Side-chain changes in a minibinder against NADH-quinone oxidoreductase subunit E

Target, NADH-quinone oxidoreductase subunit E from Clostridiaceae: MGFATDSEIRIIAEKYNYSKQKMIFMLRDIQEINERNFISEAQAKVLADIIKVSISDVYEVITFYSMLNDKPKGKYIIEVCKSGPCFVRNSKVILGYLEDILNIKVGETTKDNFFTLQCTSCIGGCDIAPAMKIGEKVYGNLTREKVKKILDEYRRDVSCQEQ

Starting binder, 70 residues: DSYFMRQARRFIRVVKINGIDKDKSAFRRLYRLYRRIVRLYRSGRASDEFLRSLILQAQDSIMIYLENNP

The site includes a target helix carrying Asp57, Glu60, Val61, Thr63 and Phe64, the following loop with Tyr65, Ser66 and Met67, and a neighboring stretch from Lys20 to Phe25. The binder meets this mix of acidic, aromatic and aliphatic groups with helices 1 and 3. All structures and outcomes here are computed predictions, and none comes from an assay.

Each trial modifies the incumbent, meaning the best design so far, and is compared with it. Changed residues always belong to the binder.

1. Arg10 to Ser in helix 1, with Gln59 to Met in helix 3, gives a predicted loss. Ser10 gains a hydrogen bond to target Glu60 but gives up the contact with Thr63. Met59 still lies against target Phe64 and Tyr65 and makes a backbone hydrogen bond to the latter, but lacks glutamine's bonds to Ser66 and the Phe64 backbone. The missing amide is a plausible cause, though either change could contribute.

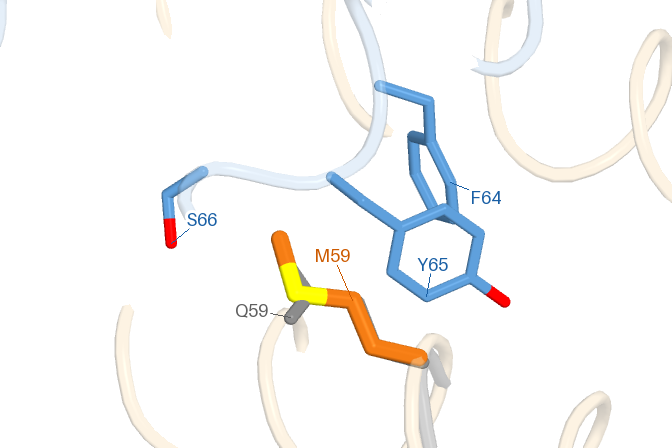
Gln59 to Met beside target Phe64, Tyr65 and Ser66, with the old side chain gray, the new one orange and target residues blue. Each close-up shows one of several predicted models, with close polar atoms joined by dashes; the text goes by what most predictions agree on, which may be fewer bonds.

2. Asn18 to Arg in helix 1, with Met63 to Gln in helix 3, scores far below the incumbent. Asn18 only brushes target Lys20 and Gln21, whereas Met63 nestles among target Ile24, Phe25, Tyr65 and Met67. The variant cannot be placed reliably, so its contacts are unknown. A polar amide probably suits that greasy patch poorly, and arginine near a lysine may add to the cost.

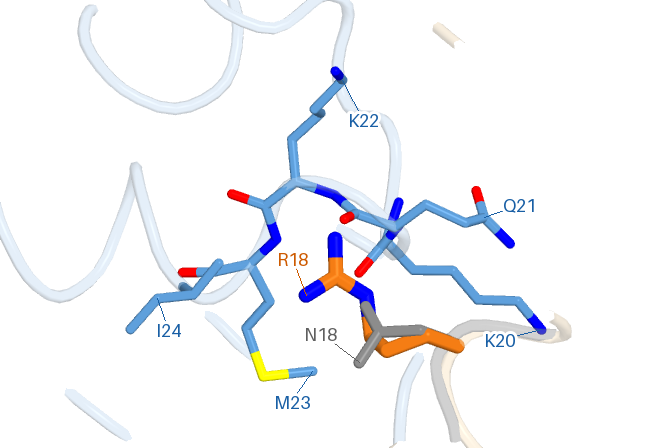
Asn18 to Arg beside the target stretch from Lys20 to Ile24.

3. With Phe11 to Arg in helix 1 and Met63 to Ala, the design is predicted to bind far more weakly. In the incumbent, Phe11 rests on target Phe64. No dependable complex emerges for the variant, plausibly because both helices lose hydrophobic surface: a ring becomes a charged group, and a long side chain shrinks to a methyl.

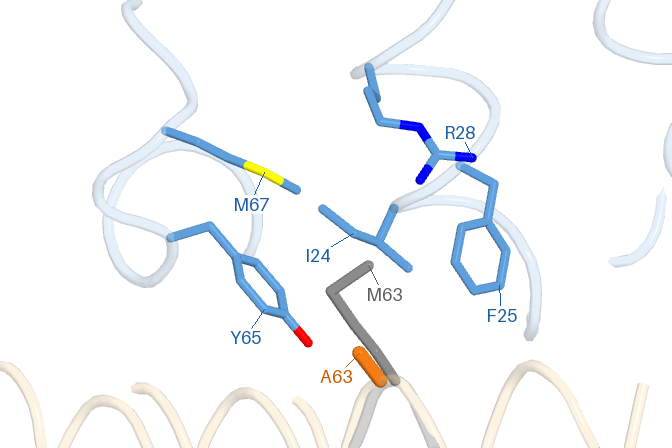
Met63 to Ala with target Ile24, Phe25, Arg28, Tyr65 and Met67.

4. Phe11 to Tyr, with Glu67 to Tyr in helix 3, scores about level and is not kept. Tyr11 preserves the contact with target Phe64. Tyr67 lies on target Phe25, as the glutamate does, and adds a hydrogen bond to Arg28. Both rings seem tolerated, but the extra bond comes with no net benefit.

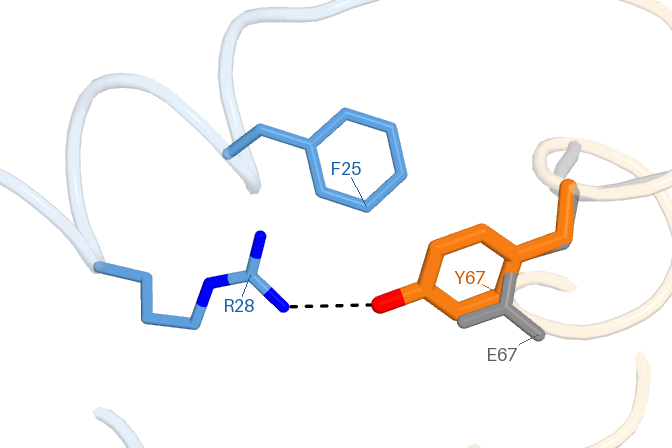
Glu67 to Tyr beside target Phe25 and Arg28.

5. Phe11 to Val and Val14 to Met, both in helix 1, make a poorer predicted binder. Val11 still touches target Phe64, though with a smaller side chain. Val14 fits against target Val61, Phe64 and Tyr65, while Met14 meets Glu60 and Phe64 instead. Moving bulk from one helical turn to the next apparently worsens the fit, even though both residues stay hydrophobic.

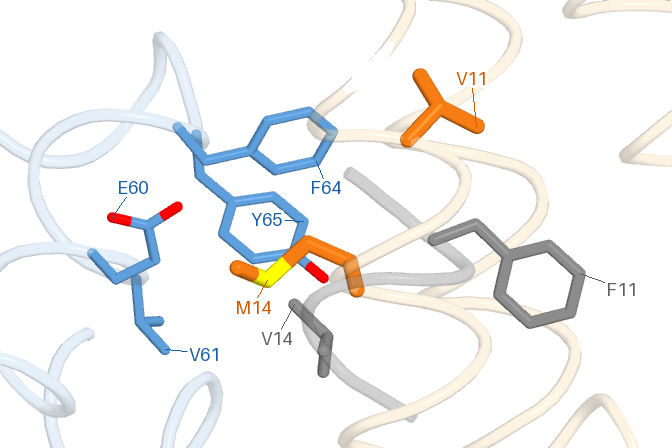
Val14 to Met and Phe11 to Val with target Glu60, Val61, Phe64 and Tyr65.

6. Arg10 to Trp, with Leu66 to Phe in helix 3, brings a large predicted loss. Arg10 normally lies along target Thr63 and Phe64, and Leu66 touches target Phe25 while its backbone bonds to Lys22. The larger rings may crowd these spots, but without a trustworthy model of the complex that remains a guess.

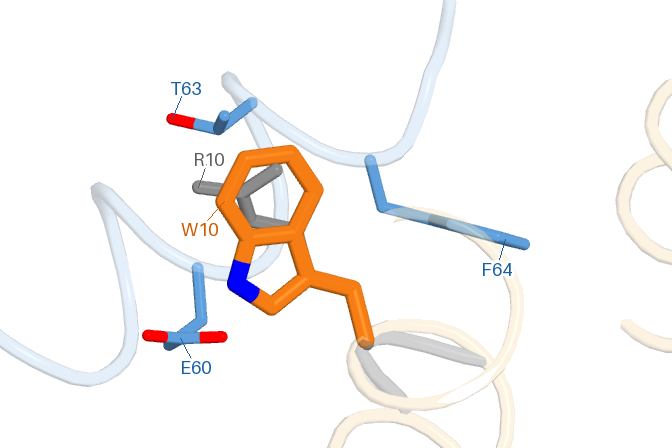
Arg10 to Trp beside target Glu60, Thr63 and Phe64.

7. Phe4 to Pro in helix 1, with Arg35 to Glu in helix 2, outperforms the starting design in silico, and both changes are carried forward. Neither position has a persistent target contact before or after, so direct contacts do not explain the gain. Elsewhere, binder Gln7 adds a hydrogen bond to the target Thr63 backbone, and packing against target Glu60 passes from binder Arg13 to Arg10. Helix 1 may be settling a little differently.

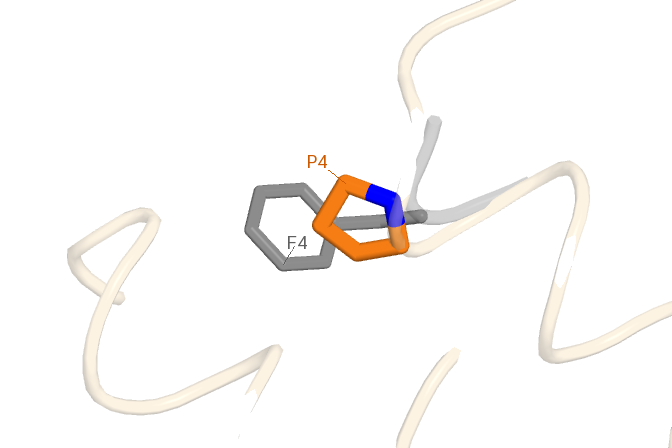
Phe4 to Pro, with no target residue near enough to draw.

8. Arg13 to Glu in helix 1, with Gln59 to Asn, scores far below the new incumbent. Arg13 forms a salt bridge with target Glu60, which a glutamate would be expected to repel. Asparagine keeps the amide of Gln59 but is one carbon shorter, and may fail to reach target Phe64 and Ser66. Either could explain why the variant finds no convincing position.

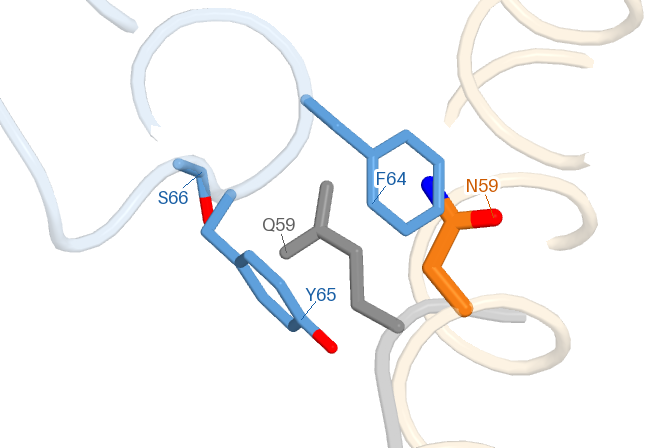
Gln59 to Asn with target Phe64, Tyr65 and Ser66.

9. Gly19 to Gln, in the loop after helix 1, leaves predicted binding essentially unchanged, and glycine stays. Gly19 grazes target Gln21, and the longer side chain merely grazes Lys20 as well, which suggests a peripheral position.

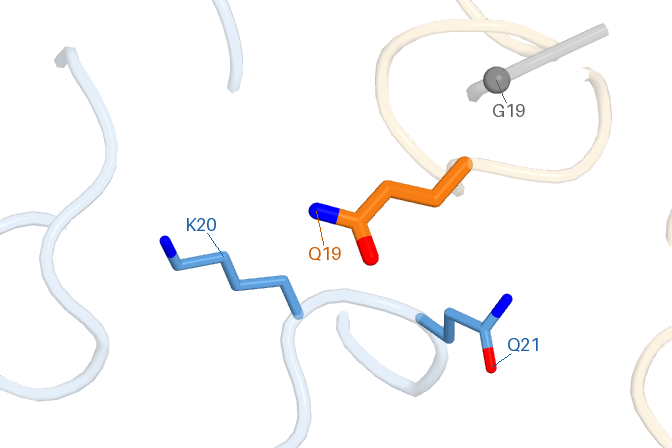
Gly19 to Gln near target Lys20 and Gln21.

10. Gln7 to Val in helix 1 produces a large predicted loss. Gln7 hydrogen-bonds to the backbone of target Thr63 and Phe64, which valine's side chain cannot do, and the variant has no reliable bound structure. This single change points to Gln7 as a polar anchor, although valine's weaker preference for helices may also count.

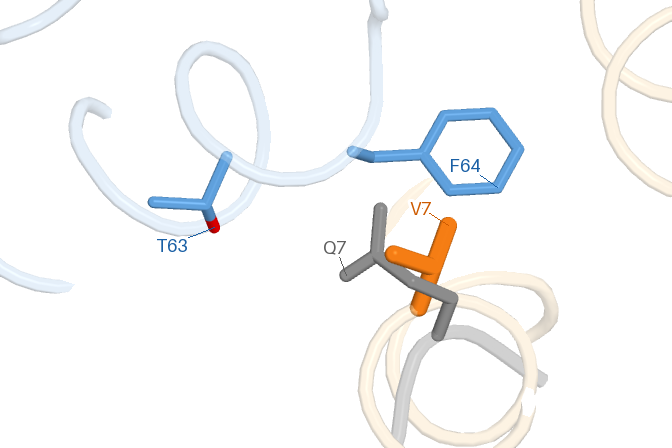
Gln7 to Val beside target Thr63 and Phe64.

11. Leu66 to Pro is predicted to bind much more weakly. Leucine supplies both packing against target Phe25 and a backbone hydrogen bond to Lys22. Proline lacks a backbone NH and probably distorts this end of helix 3, endangering both, but the modelled complex is too uncertain to confirm it.

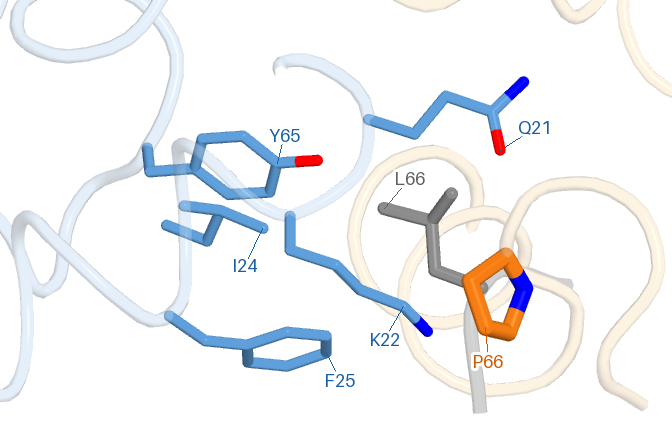
Leu66 to Pro with target Gln21, Lys22, Ile24, Phe25 and Tyr65.

12. Phe11 to Asp with Gln59 to Phe underperforms badly in silico. The pair puts a charge where a ring meets target Phe64 and removes the amide that bonds to Phe64 and Ser66. No credible placement results, and the two likely costs cannot be separated.

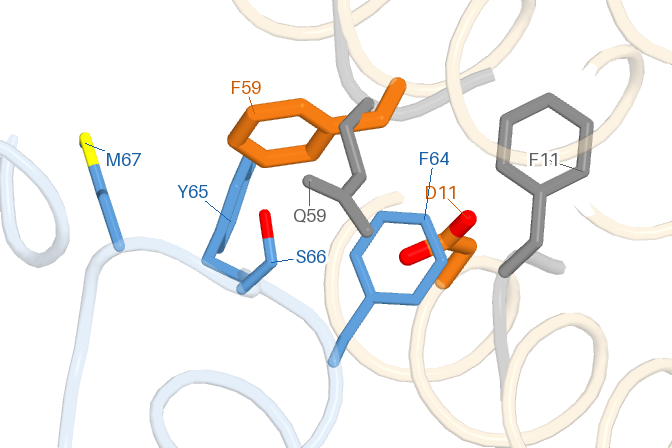
Gln59 to Phe and Phe11 to Asp with target Phe64, Tyr65, Ser66 and Met67.

13. Glu49 to Arg in helix 3 scores on a par with the incumbent and is dropped. Glu49 touches target Phe87, while Arg49 finds no lasting partner, so that outlying contact appears to contribute little.

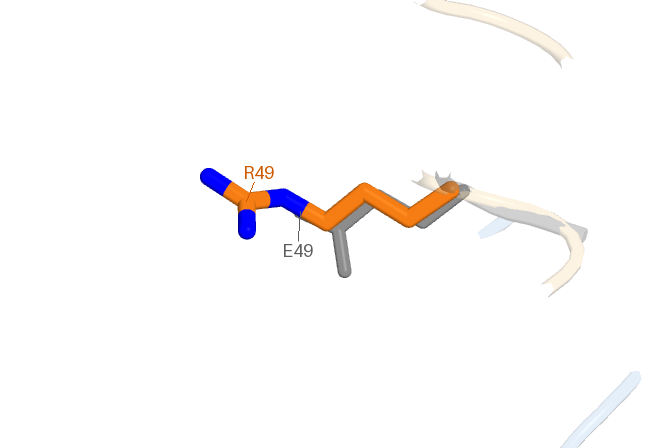
Glu49 to Arg, with no target residue close enough to show.

14. Asn18 to Leu gives a predicted gain and becomes the incumbent. The backbone hydrogen bond to target Gln21 survives, and leucine adds packing against Gln21 and Ile24. Covering that nonpolar surface is the likely benefit. Elsewhere, binder Gln59 gains a backbone bond to target Tyr65, while binder Ile62 eases off target Phe64.

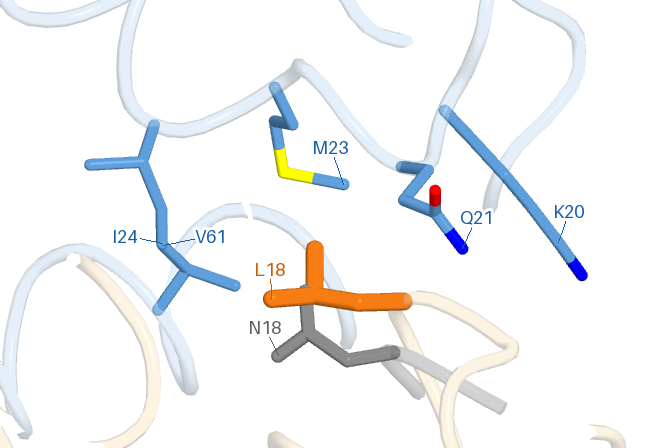
Asn18 to Leu with target Lys20, Gln21, Met23, Ile24 and Val61.

15. Phe11 to Trp, with Ile62 to Leu in helix 3, makes a far poorer predicted binder. Trp11 still meets target Phe64, and position 62 only skims the target with either residue. However, binder Gln7 loses its bonds to the target Thr63 and Phe64 backbone, along with its packing. New hydrogen bonds from binder Arg10 to target Glu60 and Thr63 do not make up the deficit. The bulky indole may be displacing Gln7, though a role for Leu62 cannot be excluded.

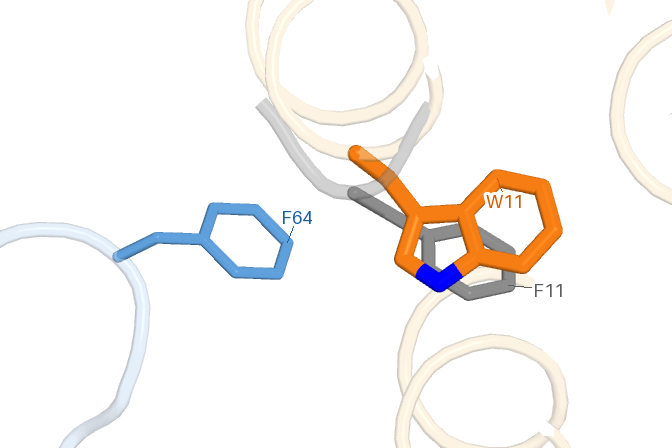
Phe11 to Trp beside target Phe64.

16. Ile62 to Val makes no appreciable predicted difference, so isoleucine stays. Both residues sit at the fringe of target Ile24, Phe64 and Tyr65. Binder Gln7 loses its packing on target Phe64 but keeps its hydrogen bonds, suggesting that the bonds are its more important contribution.

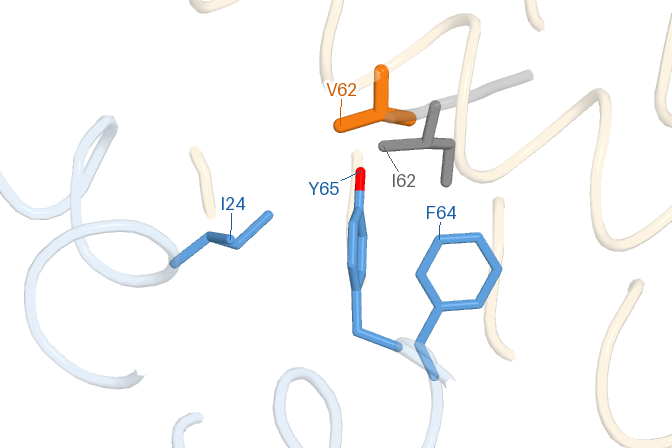
Ile62 to Val near target Ile24, Phe64 and Tyr65.

The best design comes from trial 14 and carries Phe4 to Pro, Asn18 to Leu and Arg35 to Glu. It scores far above the start, and its interface is predicted with confidence.

Final binder: DSYPMRQARRFIRVVKILGIDKDKSAFRRLYRLYERIVRLYRSGRASDEFLRSLILQAQDSIMIYLENNP

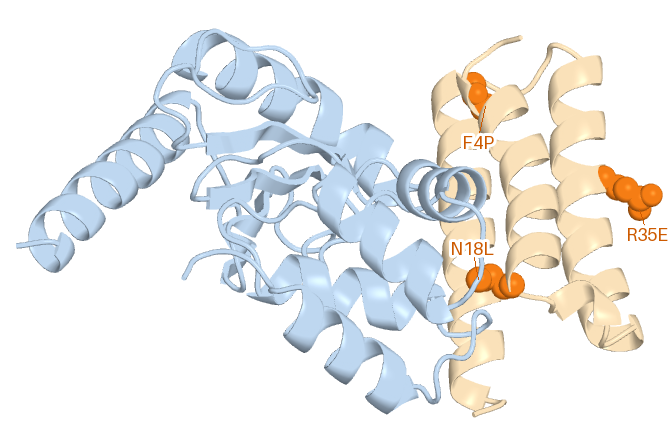
The whole final complex, with the target pale blue, the binder pale orange and side chains that differ from the start as orange spheres.

The predictions favor a binder that surrounds target Phe64 with close packing while hydrogen-bonding to the nearby backbone. That means glutamine at binder position 7 and, on evidence from paired changes, at 59, with Phe or Tyr at 11 and a compact valine at 14. The target's Ile24 and Phe25 patch suits aliphatic partners: leucine at 18, whose benefit is seen in isolation, together with methionine at 63 and leucine at 66. Arginines at 10 and 13 complement target Glu60. Binder Pro4 and Glu35 are favored as a pair, for no clear reason, while positions 19, 49, 62 and 67 show some latitude.

The predictions argue most directly against valine at 7 and proline at 66. With the caution due to paired changes, they also disfavor replacing Gln59, putting a charged, small or oversized residue at 11, making 63 short or polar, adding large rings at 10 and 66, and placing an acid opposite target Glu60.